Designing a nanobody against an antibiotic biosynthesis monooxygenase

The target is an antibiotic biosynthesis monooxygenase from Gammaproteobacteria: MMISVFAVMIAKAGKKQQVLEIARANLNTVRAEQGCHEYRLVEDASDAGAFQKKLGEESFAFIEQWESMVALEAHLTTPHMQAYAKNTKDLLEDSAIYVMQSAD

The starting nanobody, numbered sequentially along its chain: QVQLQESGGGLVQAGGSLRLSCAASGSTSSSIFDGWYRQAPGKQRELLASINTSGKTRYADSVKDRFTISRDNAKNTVYLQINSLKPEDTAVYYCNSGQLEGPFYYDVYWGQGTQVTVSS

Backbone model:
């Protein structure tokens, strides 16, 4: 069953671009993982109007699609994700990870 | 600080079975998942099975009918029963444990590995 992930990262004040640099450097490596169908960085769109709920000025998110929960679990134990976690832990204030499946 | 030690590997004929053990020492109260992986020469390490804190198990499709993960919390040990072994199951088998290290991140600890060799 395909697994969707929306992972919001909330950086400490002034640290968002440092976290994004580390995250960008990891994108191609994650996209090459077995079972990765989508792995993208997103942030608040400018000029989206009054209905937009903002992630926040120091926030961004990952949009992910994984072939299965096993694929997602394997992703979490890769050396490049451990390096990402280690290199960003002191730059992040909070995170919110949503793991979702089809509701169709 | 968690240390993991695999045991139970060895040489077995095709169709045989082994029970691998992963004994944990140190602080394990923060464990959020445990898993078994294997790595054959020249191949990437692959996740075979995992078990979370609530006891939910998951398996790779390639092994789900032959392998069973279980945990004995009193012994701090995770087992992998590997049945109906084939020569292509020959690999070094590793266990790991994800340990919560802060509110939003975890570290992963790995054992040293145990060799499983399946002869035809």
């Amino acid at each position: 069953m395909m697994i969707s992930v929306f992972a919001v990262m909330i950086a400490k004040a002034g640290k968002k671009q440092q976290v994004l640099e580390i995250a960008r450097a990891n994108l191609n490596t994650v996209r090459a993982e077995q079972g990765c169908h989508e792995y993208r960085l997103v942030e608040d769109a400018s000029d989206a109007g009054a209905f937009q709920k903002k992630l926040g000025e120091e926030s961004f998110a990952f949009i992910e699609q994984w072939e299965s929960m096993v694929a997602l679990e394997a992703h979490l134990t890769t050396p490049h994700m451990q390096a990402y976690a280690k290199n960003t832990k002191d730059l992040l204030e909070d995170s919110a990870i949503y793991v979702m499946q089809s509701a169709d | 600080q968690v240390q993991l030690q695999e045991s139970g590997g060895g040489l077995v004929q095709a169709g045989g079975s082994l029970r691998l053990s992963c004994a944990a020492s140190g602080s394990t109260s923060s464990s959020i998942f445990d898993g078994w992986y294997r790595q054959a020469p020249g191949k990437q390490r692959e996740l075979l099975a995992s078990i979370n804190t609530s006891g939910k198990t998951r398996y790779a499709d390639s092994v789900k009918d032959r392998f069973t993960i279980s945990r004995d919390n009193a012994k701090n040990t995770v087992y992998l029963q590997i049945n109906s072994l084939k020569p292509e199951d020959t690999a070094v088998y590793y266990c790991n444990s994800g340990q919560l290290e802060g509110p939003f991140y975890y570290d992963v600890y790995w054992g040293q590995g145990t060799q499983v060799t399946v002869s035809s």

Every structure and binding outcome here is a computed prediction, not a measurement.

Design 1. Problem: S50T+F104Y changes the binder's Ser50 in CDR2, which hydrogen-bonds to target Glu73, and Phe104 in CDR3, which rests against target Glu93 and Asp94. In your view, is this a predicted gain or loss for binding? Solution: Seemingly a loss. The variant has no reliable modelled placement. Either the added methyl or the added hydroxyl may fit poorly, and the starting sequence remains the parent sequence.

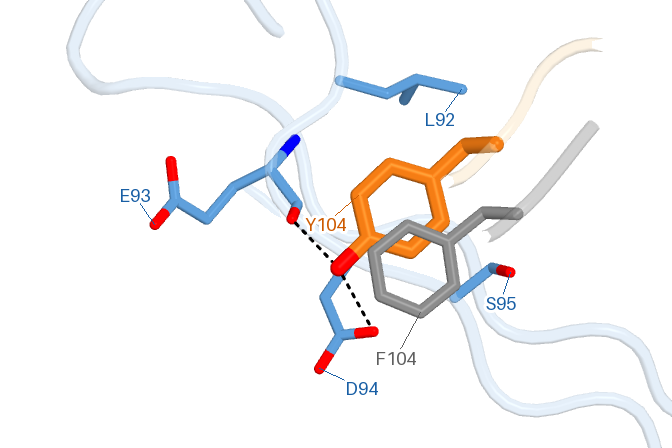
F104Y near target Leu92, Glu93, Asp94 and Ser95, with the old side chain gray, the new one orange and target residues blue. Each close-up shows one of several predicted models, with close polar atoms joined by dashes; the description keeps to bonds found in a majority of the models.

Design 2. Problem: F104S+V108S replaces two CDR3 residues, Phe104 beside target Glu93 and Asp94, and Val108 against target Thr77 and Gln82. Is predicted binding better afterward, or not? Solution: Not. It is far worse, with no trustworthy model of the complex. Two small polar serines probably cannot supply the packing of the nonpolar groups they replace.

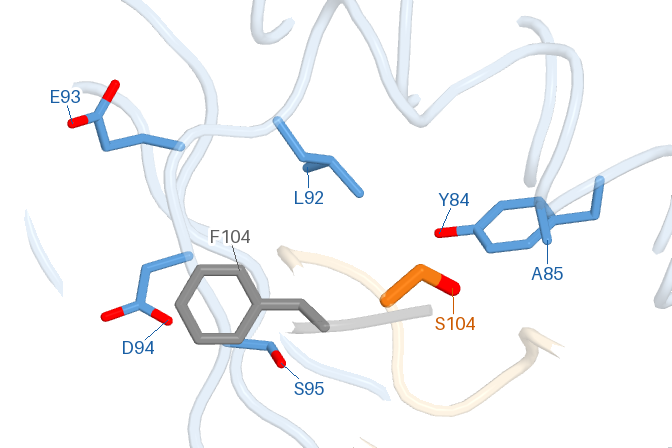
F104S with target Tyr84, Ala85 and Leu92 through Ser95.

Design 3. Problem: T53N+F104H+Y106F alters Thr53 in CDR2, which has no steady contact, and two CDR3 rings. Phe104 lies against target Glu93 and Asp94, while Tyr106 touches target Leu76 and hydrogen-bonds to its backbone. Is this variant worth pursuing? Solution: Yes, it is predicted to bind better and becomes the parent sequence. His104 hydrogen-bonds to target Asp94, Phe106 still meets Leu76 without the hydrogen bond, and Asn53 stays unengaged. A polar ring plausibly suits the acidic strand, though the three mutations share the credit.

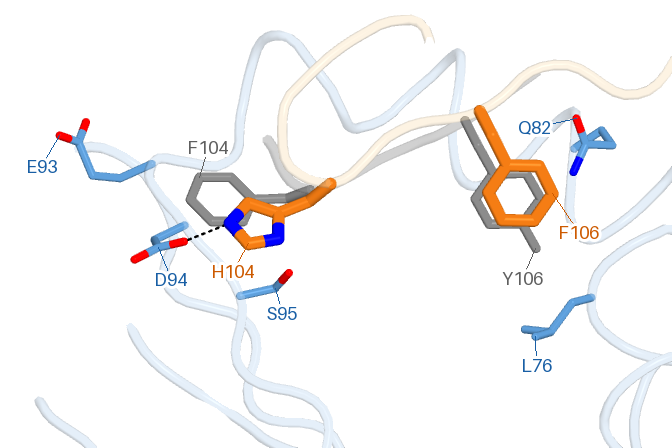
F104H+Y106F with target Leu76, Gln82, Glu93, Asp94 and Ser95.

Design 4. Problem: R58M+V108L changes Arg58 in CDR2, which leans on target Met69 and forms a salt bridge with Glu73. It also changes Val108 in CDR3, which contacts target Thr77 and Gln82 and hydrogen-bonds to the latter through backbone. How does this look for binding? Solution: Poor; predicted binding deteriorates sharply, leaving no dependable arrangement. Methionine cannot form the salt bridge and leucine may crowd the target helix, but their effects cannot be separated.

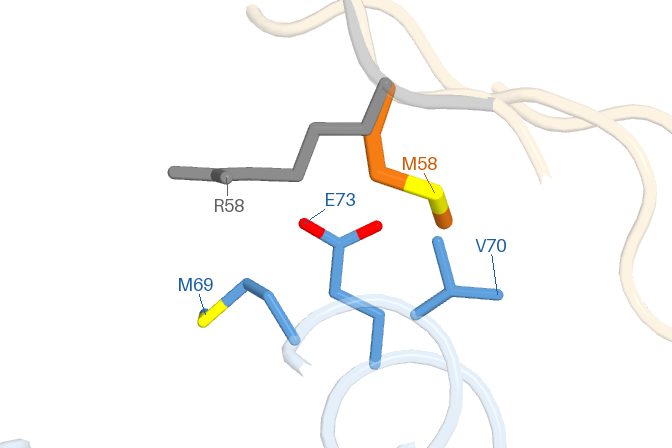
R58M, laid onto the parent sequence's pose, with target Met69, Val70 and Glu73.

Design 5. Problem: S50E+D107N replaces Ser50, the CDR2 partner of target Glu73, and Asp107 in CDR3, which only grazes target Gln82. Does it render the binder less effective? Solution: Yes, far less effective by prediction, and its position on the target is unresolved. The likelier cause is Glu50, which would bring a longer, negatively charged side chain up to the negative Glu73.

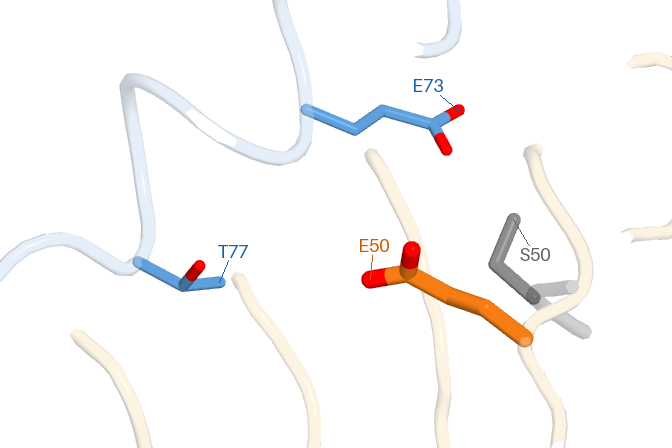
S50E with target Glu73 and Thr77.

Design 6. Problem: F33G+Y59R changes Phe33 in CDR1, which sits against target Thr77, and Tyr59 in CDR2, which brushes target Val70. Would you call this a gain or a loss? Solution: Seemingly a large loss in predicted binding, without a credible docked structure. Glycine removes the whole ring and loosens the loop, which probably matters more than disturbing the marginal contact at position 59.

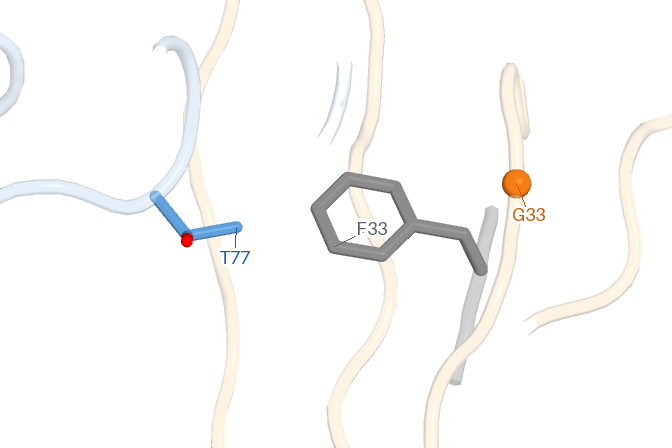
F33G with target Thr77.

Design 7. Problem: R58H+G98F+H104Y alters Arg58 in CDR2, which contacts target Met69 and Glu73, along with two CDR3 residues: Gly98, with no steady contact, and His104, hydrogen-bonded to target Asp94. Is modelled binding better, or not? Solution: Not. It is much worse, and no convincing complex emerges. Three mutations obscure the cause, but tyrosine at 104 also appears in design 1 and may be too long for this site.

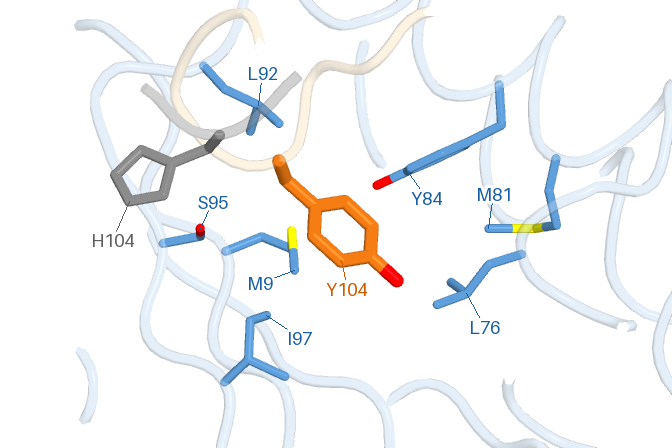
H104Y with target Met9, Leu76, Met81, Tyr84, Leu92, Ser95 and Ile97.

Design 8. Problem: F33Y+F106L changes Phe33 in CDR1, resting on target Thr77, and Phe106 in CDR3, resting on target Leu76. Is the variant worth pursuing? Solution: No, it is expected to bind far worse, and the model cannot place it reliably. Both mutations look conservative, yet the hydroxyl at 33 may lack room, or leucine at 106 may cover less surface than a flat ring.

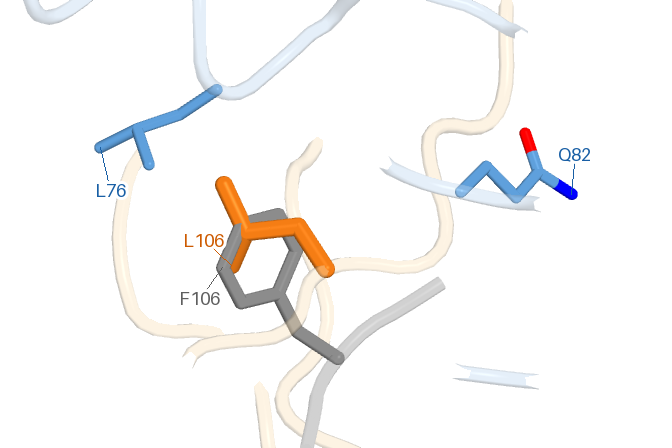
F106L with target Leu76 and Gln82.

Design 9. Problem: F33L+S50G replaces Phe33 in CDR1, which contacts target Thr77, and Ser50 in CDR2, which hydrogen-bonds to target Glu73. How does it look for binding? Solution: Poor; computed binding deteriorates. Leu33 contacts target Glu73 instead of Thr77, and Gly50 makes no lasting contact. Losing both the ring's packing and the serine's hydrogen bond probably loosens the hold on this helix.

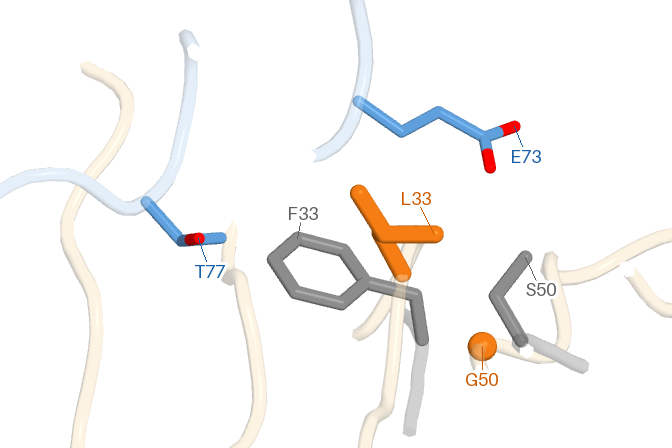
F33L+S50G with target Glu73 and Thr77.

Design 10. Problem: G98F+D107E changes two CDR3 residues, Gly98, which has no steady contact, and Asp107, which skims target Gln82. Does this make the binder less effective? Solution: No, it is predicted to be more effective and becomes the parent sequence. Phe98 settles against target Leu76 and Thr77, while Glu107 still only skims Gln82. The binder's Phe33 gains contacts with Glu73 and Leu76, and its Phe106 leaves Leu76. The new ring likely fills vacant space along the helix, so G98F alone seems an unlikely explanation for design 7.

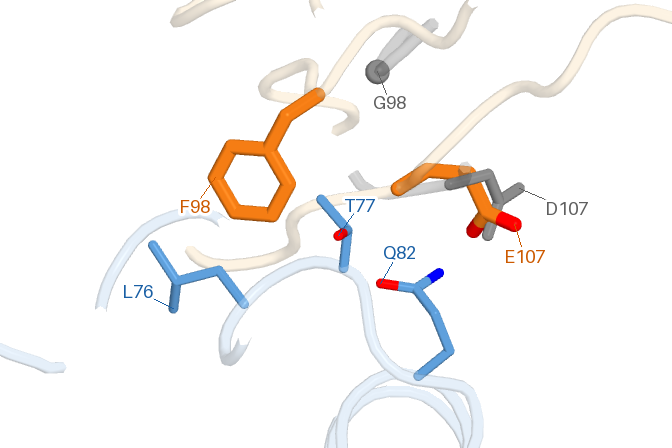
G98F+D107E with target Leu76, Thr77 and Gln82.

Design 11. Problem: D34I+R58H changes Asp34 in CDR1, which lacks a steady contact, and Arg58 in CDR2, now touching target Met69 without its earlier salt bridge. Do you expect a gain or a loss? Solution: Seemingly a gain in predicted binding, and both mutations enter the parent sequence. His58 keeps the Met69 contact, Ile34 stays off the target, and the binder's Phe33 loses touch with Leu76. These contacts do not explain the improvement. With R58H also tolerated here, H104Y becomes the main suspect in design 7.

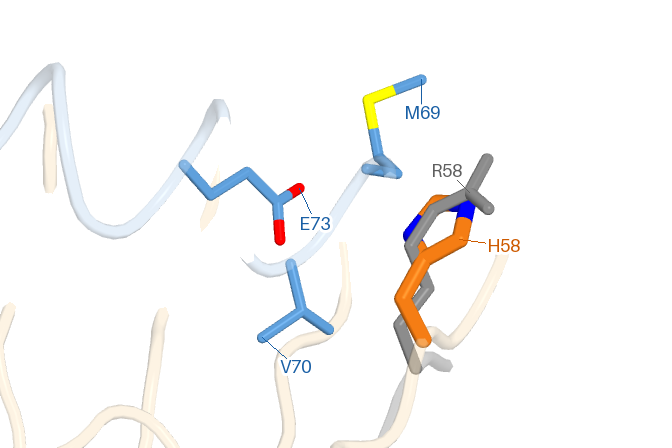
R58H with target Met69, Val70 and Glu73.

Design 12. Problem: H58F+P103A replaces His58 in CDR2, which lies against target Met69, and Pro103 in CDR3, which has no steady contact. Is predicted binding better, or not? Solution: Not better; it is about unchanged, so the parent sequence stays. Phe58 keeps the Met69 contact, and Ala103 touches target Asp94 and makes a backbone hydrogen bond with Ser95. The binder's Phe33 also reaches Leu76, and its His104 reaches Glu93. The extra contacts bring no clear benefit, unless one mutation offsets the other.

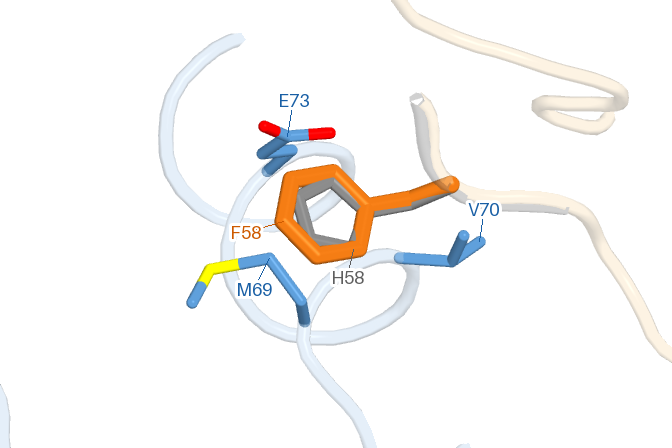
H58F with target Met69, Val70 and Glu73.

Design 13. Problem: Q99L+H104F changes two CDR3 residues. Gln99 has no steady contact, while His104 now hydrogen-bonds to the backbone of target Lys89 and Leu92 and lies against Leu92 and Asp94. Is this variant worth pursuing? Solution: No, it binds worse in the model. Phe104 retains only the Asp94 contact, and Leu99 adds none. Phenylalanine has no ring nitrogens to make those hydrogen bonds, which supports the idea that histidine helps in design 3.

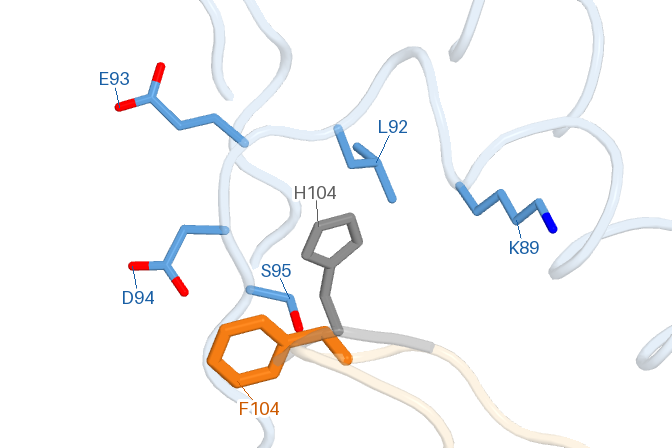
H104F with target Lys89 and Leu92 through Ser95.

Design 14. Problem: S50R+Y105Q replaces Ser50 in CDR2, bonded to target Glu73, and Tyr105 in CDR3, which lies along target Ala85 and Lys89. How does this look for binding? Solution: Poor; predicted binding falls steeply, and the docking is uncertain. Arginine complements Glu73 in charge but may be too bulky for serine's place. Glutamine also gives up the broad ring that covers the target helix.

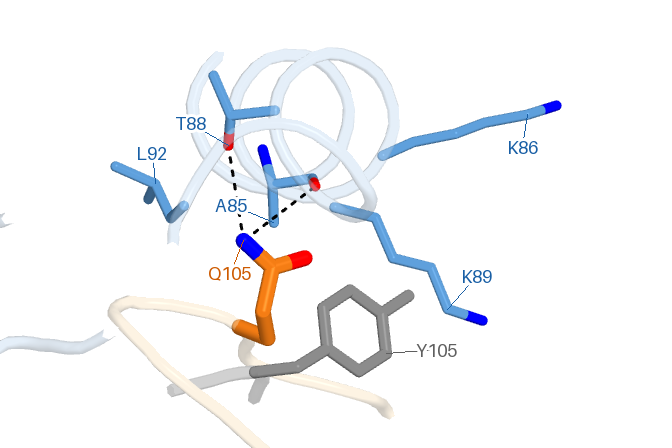
Y105Q with target Ala85, Lys86, Thr88, Lys89 and Leu92.

Design 15. Problem: S50A+Y105W changes the same positions, Ser50 with its hydrogen bond to target Glu73 and Tyr105 against target Ala85 and Lys89. Does it leave the binder less effective? Solution: Yes, it is predicted to be less effective. Ala50 scarcely reaches Glu73, although the binder's His58 now touches and hydrogen-bonds to that residue. Trp105 keeps Lys89 but loses Ala85. The substitute hydrogen bond apparently cannot make up for the missing hydroxyl, the altered ring, or both.

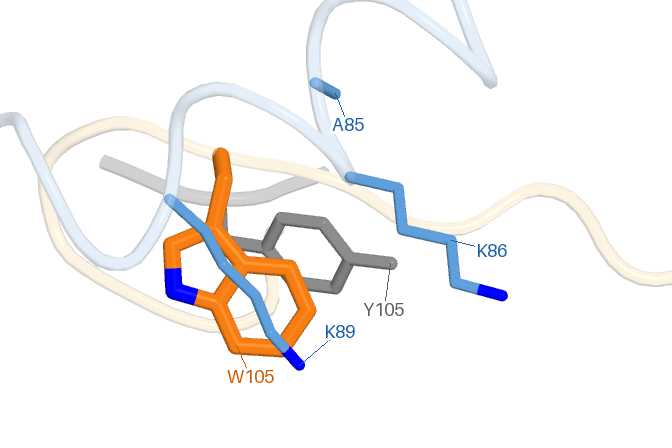
Y105W with target Ala85, Lys86 and Lys89.

Design 16. Problem: F33L+S50Q alters Phe33 in CDR1, now against target Glu73 and Thr77, and Ser50 in CDR2, bonded to Glu73. Would you judge it a gain or a loss? Solution: Seemingly a heavy loss in predicted binding, with no well-defined complex. Design 9 pairs the same leucine with glycine at 50 and still docks. Although the parent sequence has since changed, this suggests that glutamine is too large, despite its ability to hydrogen-bond.

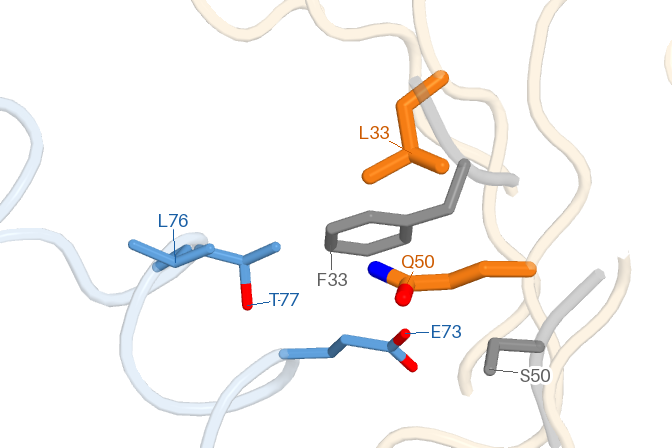
F33L+S50Q with target Glu73, Leu76 and Thr77.

Design 17. Problem: F33L+H58D+Y105L replaces one ring in each CDR: Phe33 on target Glu73 and Thr77, His58 on target Met69, and Tyr105 on target Ala85 and Lys89. Is computed binding better, or not? Solution: Not. It is far worse. Leu33 keeps only Glu73 and Leu105 only Lys89. Asp58 still touches Met69 but brings its negative charge close to Glu73. Repulsion and reduced packing probably add together.

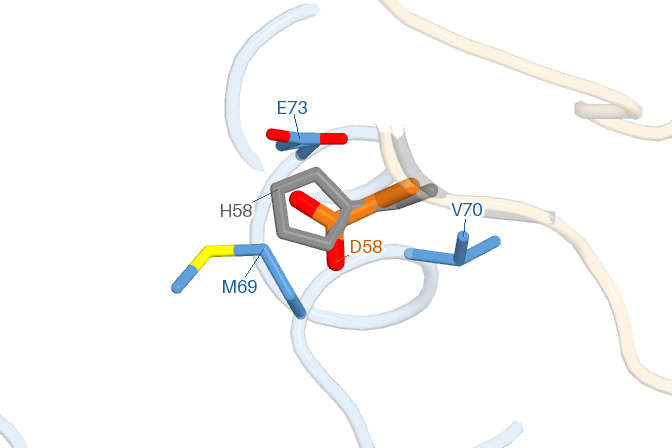
H58D with target Met69, Val70 and Glu73.

Design 18. Problem: S30N+P103S changes Ser30 in CDR1 and Pro103 in CDR3, neither of which contacts the target steadily. Is the variant worth pursuing? Solution: Yes, it is predicted to bind better, and both mutations are kept. Ser103 hydrogen-bonds to target Asp94 and makes a backbone hydrogen bond with Ser95, while the binder's His104 gains contact with Glu93. Asn30 remains unengaged. Alanine makes the same backbone bond in design 12, so serine's hydroxyl may be the difference, though the accompanying mutations differ too.

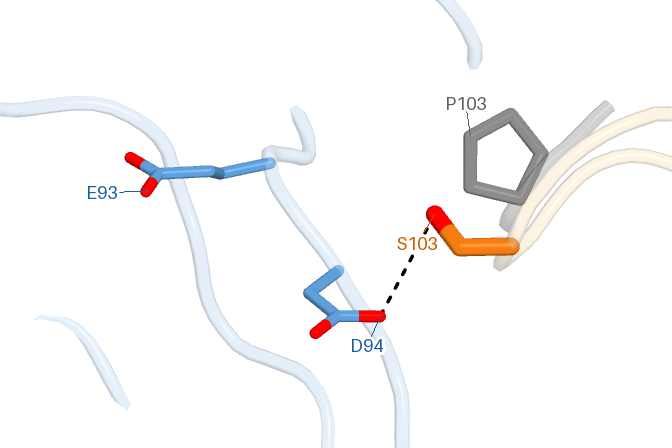
P103S with target Glu93 and Asp94.

The best design overall is design 18, which carries S30N+D34I+T53N+R58H+G98F+P103S+F104H+Y106F+D107E. It has a confidently modelled interface and is predicted to bind far better than the starting nanobody.

Its sequence is: QVQLQESGGGLVQAGGSLRLSCAASGSTSNSIFIGWYRQAPGKQRELLASINNSGKTHYADSVKDRFTISRDNAKNTVYLQINSLKPEDTAVYYCNSFQLEGSHYFEVYWGQGTQVTVSS

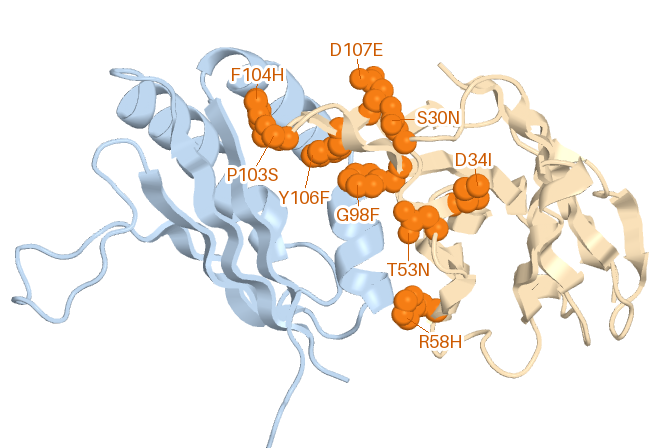
The whole final complex, with the target pale blue, the binder pale orange and side chains that differ from the start as orange spheres.

Along the target helix from Met69 to Thr77, the predictions favor rings and a small hydrogen-bond donor. The binder's Phe33 covers Glu73 and Thr77, Phe98 covers Leu76 and Thr77, and His58 meets Met69 with no need for a salt bridge. Ser50 offers its hydroxyl to Glu73. Two framework residues, never varied, add support: Tyr37 hydrogen-bonds to Thr77, and Leu47 contacts Val70, Glu73 and Ala74.

From target Met81 to Lys89, the predictions favor aromatic and compact nonpolar side chains. The binder's Tyr105 lies on Ala85, Lys86 and Lys89, Phe106 on Met81, Gln82 and Ala85, and Val108 on Gln82 and nearby Thr77. At the target's loop and strand from Leu92 to Ser95, they favor polar partners, with Ser103 bonding to Asp94 and Ser95, and His104 to the backbone of Lys89 and Leu92.

Because the mutations come in groups, the cautions are inferences. The predictions disfavor replacing the binder's Ser50, especially with anything long, placing negative charge near target Glu73, and putting tyrosine or phenylalanine at binder position 104. They also favor leaving Phe33, Tyr105, Phe106 and Val108 intact, since every design that replaces one of them fares worse.